Q: The target is an ArpU family phage transcriptional regulator from Veillonella.

Target sequence: MTKEEIIKLASETAINVYIKKHEQQRRNQAKHAIENTKRLLREYQNLKTHCEEAIFSAEDSVPTSLGLILTEIFDSNGFIKFQALMSSKKRTELMLEHIDAMLTIYRARCESQNKINYDILKYYLIDGREMLDVVDGLFIPVSKSTGYRALKQGLEDMAVLLFGVYSMGA

Starting binder: HLEAILIFLEQKIWNLQMAIEIFRIAKEFLRNMLAQGQGDPKEVQEAIDYFEEQEQAAIKQLEEAQKEYERTEKELQ

Modelled complex:
Amino acid sequence: MTKEEIIKLASETAINVYIKKHEQQRRNQAKHAIENTKRLLREYQNLKTHCEEAIFSAEDSVPTSLGLILTEIFDSNGFIKFQALMSSKKRTELMLEHIDAMLTIYRARCESQNKINYDILKYYLIDGREMLDVVDGLFIPVSKSTGYRALKQGLEDMAVLLFGVYSMGA
Amino acid sequence: HLEAILIFLEQKIWNLQMAIEIFRIAKEFLRNMLAQGQGDPKEVQEAIDYFEEQEQAAIKQLEEAQKEYERTEKELQ
């Protein structure tokens, strides 16, 4: 085989391997998108405090866009590496801005649809209150069971807003 | 317009990262060919050198695009 034929073979092989690898990474990320959403919202106050109070000099590796951050902060299993996210003030700020924007959209959606999902996400995950306290404190109280169903639906909806299957790197 | 430039640079950065990974996979495939005694060793090594050159050029372009993105993002503020 000539050099040119070998280069063509290696190129075609590498492209196929790349496509297959990234399909698996995307499936892993989608598989864990709800759990990653839950982890992000639970860490929201820590991310905010870290951004306001941390002294870092890690600017050298800061990605310049949200799309790049979302390609670099997942481990091989599709879970968020919080150490990679928090290594840079700029990464943390961009992620917080994204979370804030998506929460604002979701709150408005829930208000227009008369759903409690946003309130459950806010008070249970972000504020860290016990589920019973959250559901008993609603304008129209609901059962814990209803609260957990709203939590599940809220996490599913926020996972689409935060990580949308086709928004990363397009 | 600065926003359009950022979108272009984001796409360029993504494409460069993809190309770099593809070049690395191609080199790994060719190194395995050498280890298995497949193909003419001289031609396979020259192909490895080709992908190494492409990878280094893409890394340099990626670094430049990331810097340009940061400058443009600051100007947008």

A: All structures and binding outcomes here come from computation, not from experiment.

Q: The first trial changes binder Glu10 to Met and Phe23 to Tyr. Glu10 lies against target Ser65, while Phe23 has no steady contact. What happens?

A: The design is predicted to bind better and becomes the incumbent. The pose shifts: Met10 meets target His98, binder Gln17 hydrogen-bonds to the target's Gly67 backbone, and binder Leu76 reaches target Thr104. Tyr23 stays out of contact, so the greasier side chain at 10 is the likelier cause.

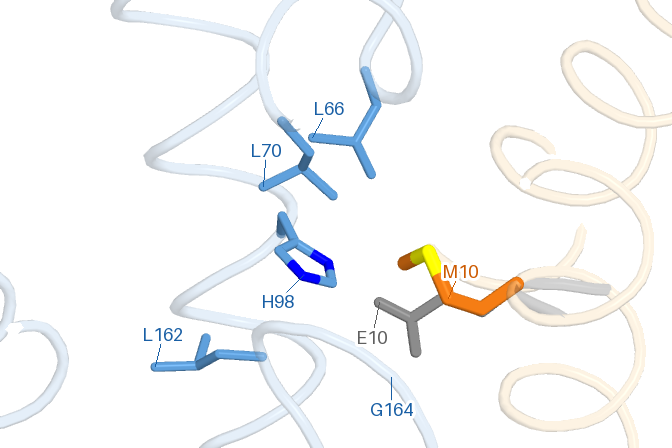
Glu10 to Met near target Leu66, His98 and Leu162, with the old side chain gray, the new one orange and target residues blue. Throughout, dashed lines are the polar contacts of just the one model drawn; some don't hold up in repeat predictions, and the text doesn't count them.

Q: What about binder Tyr69 to Phe with Glu73 to Leu? Tyr69 touches target Leu66 and hydrogen-bonds to His98; Glu73 sits near target Glu97.

A: Predicted binding is better, and both edits carry forward. Phe69 and Leu73 both meet target Ala101, and Leu73 also touches Thr104. Removing a charge repulsion and adding nonpolar contact plausibly outweigh the lost hydrogen bond, though neither edit is isolated.

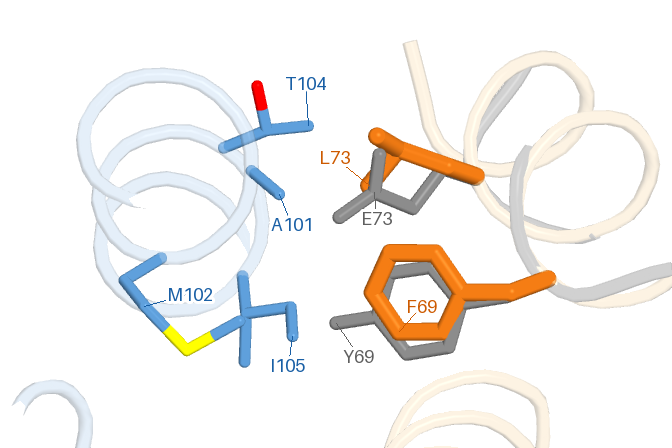
Tyr69 to Phe and Glu73 to Leu, beside target Ala101, Met102, Thr104 and Ile105.

Q: Binder Leu30 touches target Ala10, and binder Tyr50 touches target Ile7. How do Leu30 to Phe and Tyr50 to His fare?

A: They are predicted to bind far worse, so the incumbent stays. Both positions keep their partners, and Phe30 adds target Ile6. However, binder Ala26 loses target Ala10, and binder Glu43 loses target Lys3. The larger ring at 30 may wedge the surfaces apart.

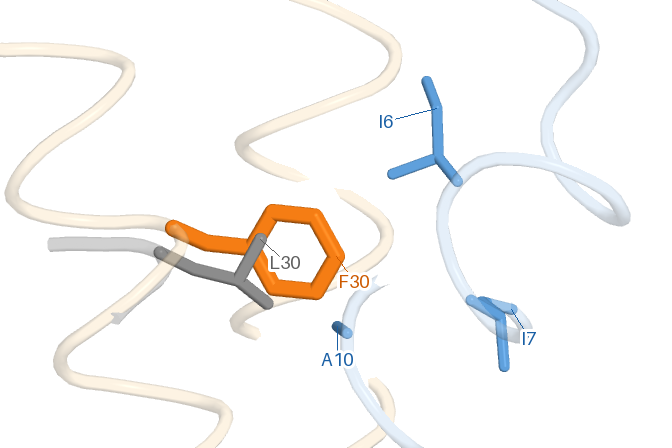
Leu30 to Phe, with target Ile6, Ile7 and Ala10.

Q: And binder Gln61 to Asp, where the glutamine has no steady target contact?

A: Predicted binding is about the same, and the edit is dropped. Asp61 makes no steady contact either, which probably explains why.

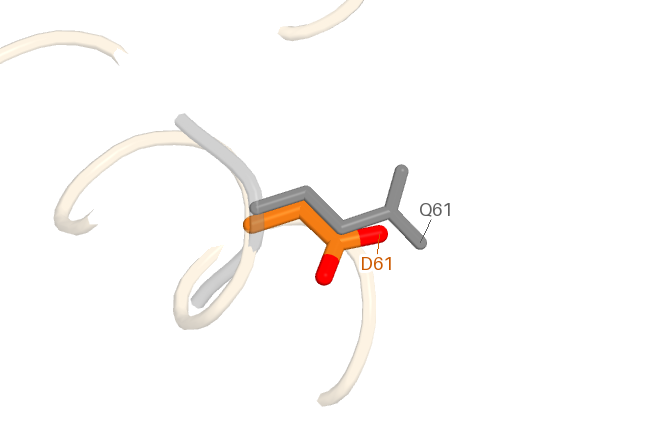
Gln61 to Asp, with no target residue close enough to draw.

Q: Next come binder Glu3 to Met and Leu76 to Tyr. Glu3 touches target Ile105 and forms a salt bridge with Arg109; Leu76 rests on target Thr104, Ile105 and Ala108.

A: This pair is predicted to bind far worse and is discarded. Met3 touches only target Ala108, and Tyr76 loses Ile105. Binder Trp14 and Gln77 also part from target Gly67 and Thr104, respectively. The missing salt bridge, the bulky ring or both could be responsible.

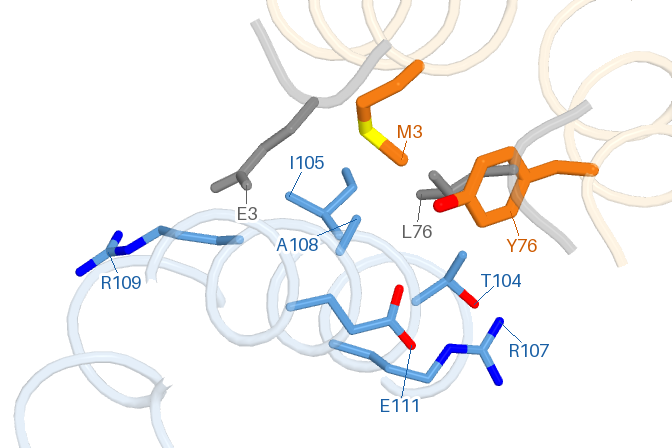
Glu3 to Met and Leu76 to Tyr, near target Thr104, Ile105, Ala108 and Arg109.

Q: What does binder Tyr50 to Lys do, given the tyrosine's contact with target Ile7?

A: It leaves predicted binding about level, and Tyr50 stays. Lys50 still touches Ile7, presumably through its carbon chain, although binder Glu43 and Ala47 lose their contacts. A ring seems unnecessary here, which casts more suspicion on Phe30 earlier, without clearing His50.

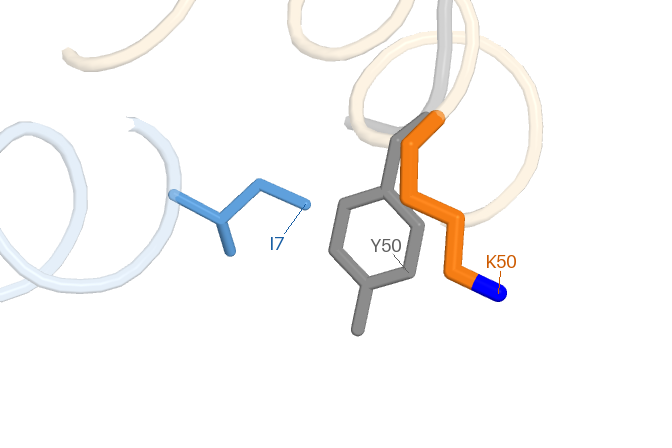
Tyr50 to Lys, beside target Ile7.

Q: Binder Glu46 lies against target Lys3. What comes of Glu46 to Asp?

A: There is little change in predicted binding, and the incumbent stands. Asp46 keeps both the contact and the negative charge, so the extra length appears dispensable.

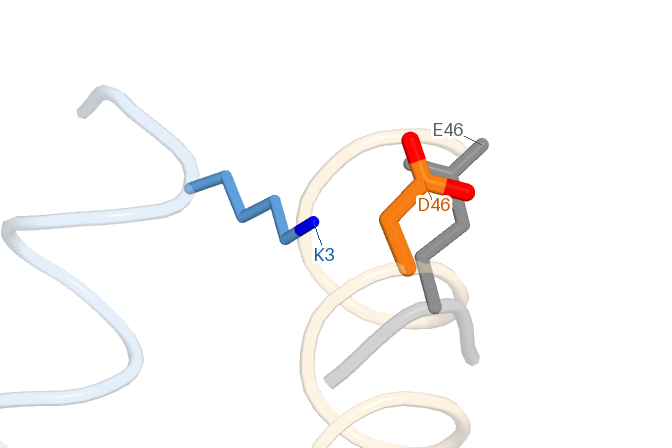
Glu46 to Asp, beside target Lys3.

Q: Consider binder Glu21 to Lys with Phe51 to Met. Glu21 touches target Tyr18, forms a salt bridge with Lys21 and hydrogen-bonds to His22. Phe51 covers target Ile7, Ala10 and Ser11.

A: The result is predicted to bind worse, and neither edit is kept. The new lysine retains only target Tyr18, and Met51 only Ile7. Putting a positive charge near the target's own lysine probably hurts, but so might losing the ring's broad coverage.

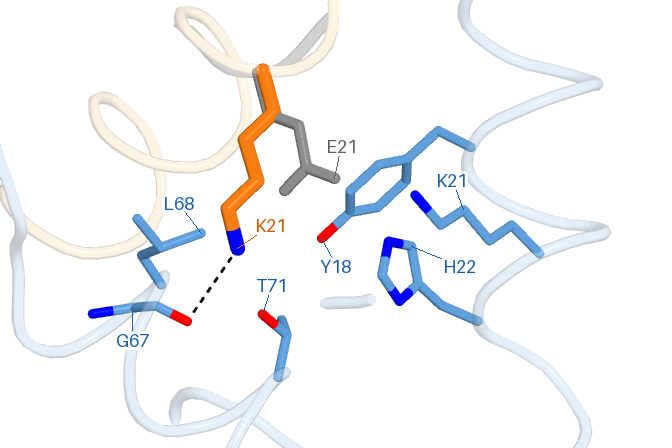
Glu21 to Lys, near target Tyr18, Lys21 and His22.

Q: In the incumbent, binder Met10 touches target Met102 and Val165. What if Met10 to Glu restores the starting residue?

A: Binding is predicted to be worse, so Met10 remains. Glu10 hydrogen-bonds to target His98 but gives up both nonpolar partners, and binder Glu3 loses its salt bridge. This lone edit supports the inference that the site prefers a hydrophobic side chain.

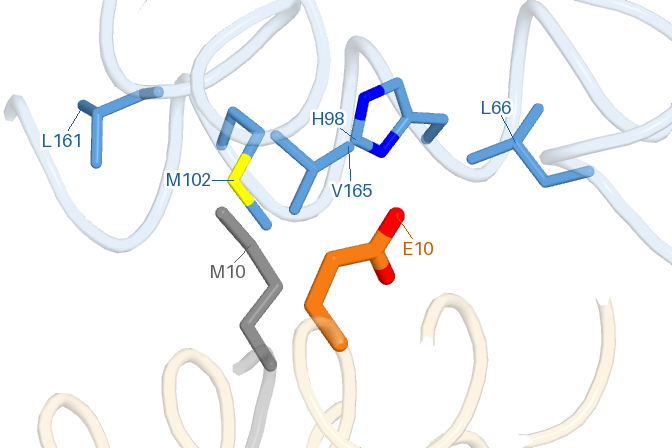
Met10 to Glu, among target His98, Met102, Leu161 and Val165.

Q: How about binder His1 to Asn? The histidine sits at the chain's tip without a steady target contact.

A: This variant is predicted to bind better and takes over as the incumbent. Asn1 has no steady partner either, so the contacts do not explain the gain.

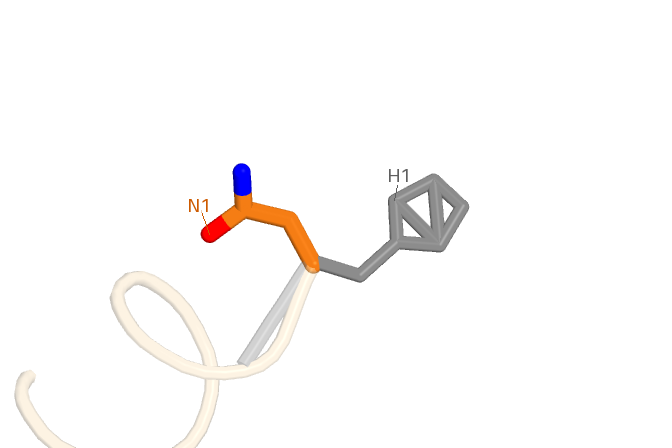
His1 to Asn, with no target residue near enough to show.

Q: Binder Met18 rests on target Tyr18, and binder Val44 only grazes target Ile6. What follows from Met18 to Lys and Val44 to Trp?

A: Predicted binding hardly moves, and both are set aside. Lys18 keeps the tyrosine contact and Trp44 settles against Ile6, while binder Gln17 loses target Ser65. Both positions may be tolerant, or the effects may cancel.

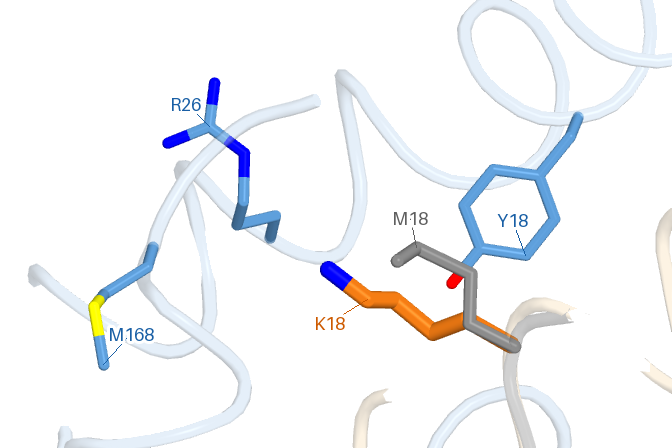
Met18 to Lys, near target Tyr18, Arg26 and Met168.

Q: Take binder Gln17 to Met and Ala26 to Ile. Gln17 touches target Ser65, and Ala26 touches target Ala10.

A: Together they are predicted to bind worse, leaving the incumbent in place. Met17 just brushes target Leu66 and Gly67. Ile26 spreads across target Ala10, Ser11 and Ala14, but binder Ala47, Tyr50 and Phe51 each lose a contact. Its bulk may push the binder's second helix away, though Met17 could contribute.

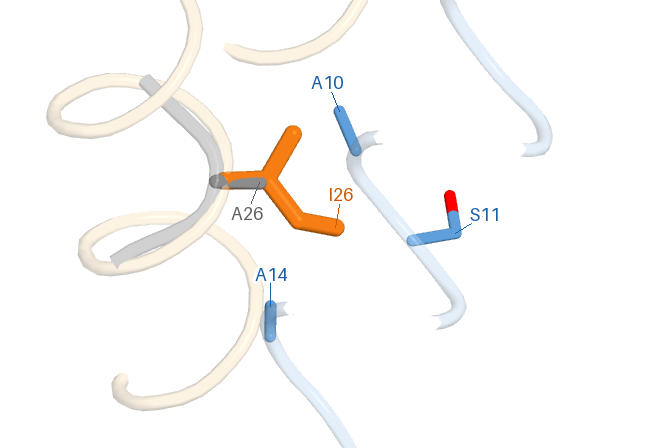
Ala26 to Ile, facing target Ala10, Ser11 and Ala14.

Q: What of binder Met10 to Leu with Glu43 to Lys? Met10 touches target Met102, and Glu43 lies against target Lys3, hydrogen-bonding to its backbone.

A: The prediction is for similar binding, so the incumbent holds. Leu10 meets target Met102 and Val165, consistent with a hydrophobic preference. Lys43 touches target Thr2 instead of Lys3, suggesting that the hydrogen bond is expendable, unless Leu10 compensates.

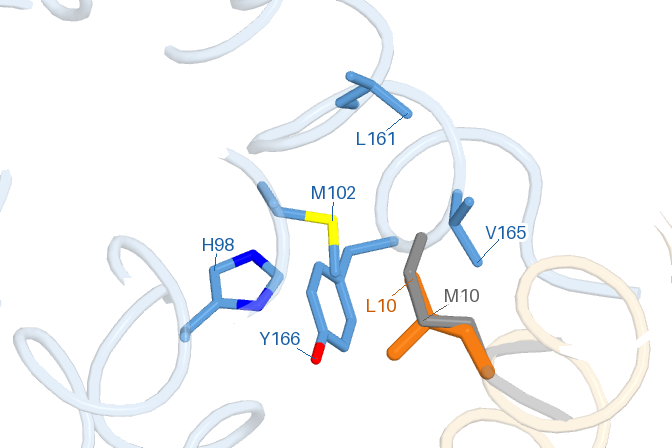
Met10 to Leu, among target His98, Met102, Val165 and Tyr166.

Q: Another trial pairs binder Glu3 to Leu with Ala47 to Lys. Glu3 has its target Ile105 contact and Arg109 salt bridge; Ala47 touches target Ile6.

A: Predicted binding is far worse, and the pair is dropped. Leu3 touches target Ile105 and Ala108 but cannot form the salt bridge. Lys47 contacts target Lys3, Ile6 and Ile7, while binder Glu43 and Glu46 lose their hold on Lys3. Despite some new contacts elsewhere, the lost bridge or crowding and repulsion around Lys47 may dominate.

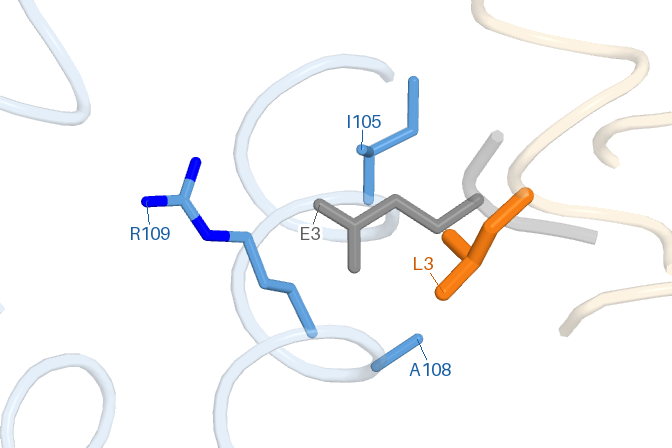
Glu3 to Leu, near target Ile105, Ala108 and Arg109.

Q: And binder Leu6 to Ile with Ile25 to Leu? Leu6 touches target Ile105, and Ile25 sits against target Ala14, Val17 and Tyr18.

A: The swaps are predicted to bind far worse and are not kept. Both residues retain their partners, yet binder Trp14, Leu76 and Gln77 lose target Gly67, Ala108 and Thr104, respectively. Altered branching may disturb a close fit, but the contacts do not show which edit matters.

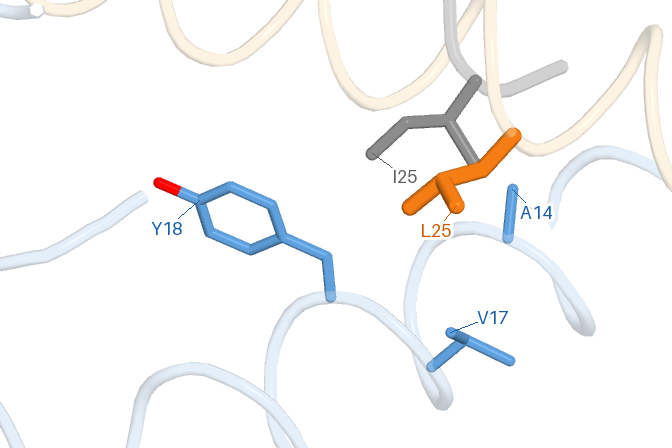
Ile25 to Leu, against target Ala14, Val17 and Tyr18.

Q: Which design is best overall?

A: The incumbent carrying His1 to Asn, Glu10 to Met, Phe23 to Tyr, Tyr69 to Phe and Glu73 to Leu. It is predicted to bind far better than the start, with a confidently modelled interface.

Its sequence: NLEAILIFLMQKIWNLQMAIEIYRIAKEFLRNMLAQGQGDPKEVQEAIDYFEEQEQAAIKQLEEAQKEFERTLKELQ

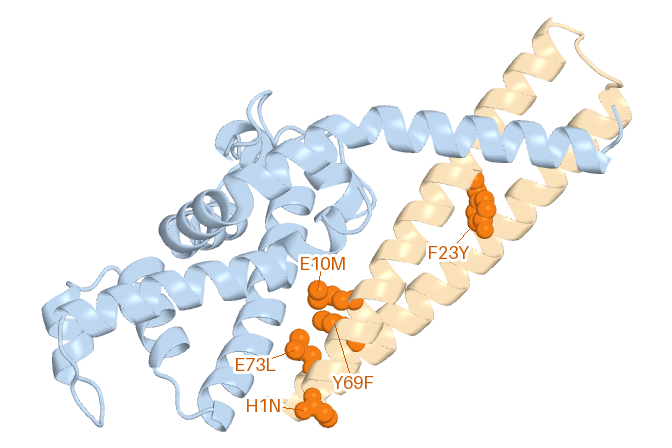
The whole final complex, with the target pale blue, the binder pale orange and side chains that differ from the start as orange spheres.

Q: What does this target want from a binder?

A: The predictions favor nonpolar coverage of two regions. In one, binder Met10 or Leu10 meets target Met102, while binder Leu6, Phe69, Leu73 and Leu76 cover target Ala101 through Ala108. Binder Trp14 lies against target Gly67, Val165 and Tyr166. In the other, binder Ile22, Ile25, Phe29, Leu30 and Phe51 line the target helix from Ile7 to Tyr18, with small alanines at binder positions 26 and 47.

They also favor binder glutamates at 3 and 21, paired with target Arg109 and Lys21. Binder positions 46, 50 and 61 tolerate some change, and Asn1 is preferred for no evident reason.

They disfavor an acid at binder position 10. More tentatively, since the evidence comes from paired edits, they argue against an acid at 73, losing either salt bridge, adding bulk at 26, 30, 47 or 76, and swapping leucine and isoleucine at 6 and 25.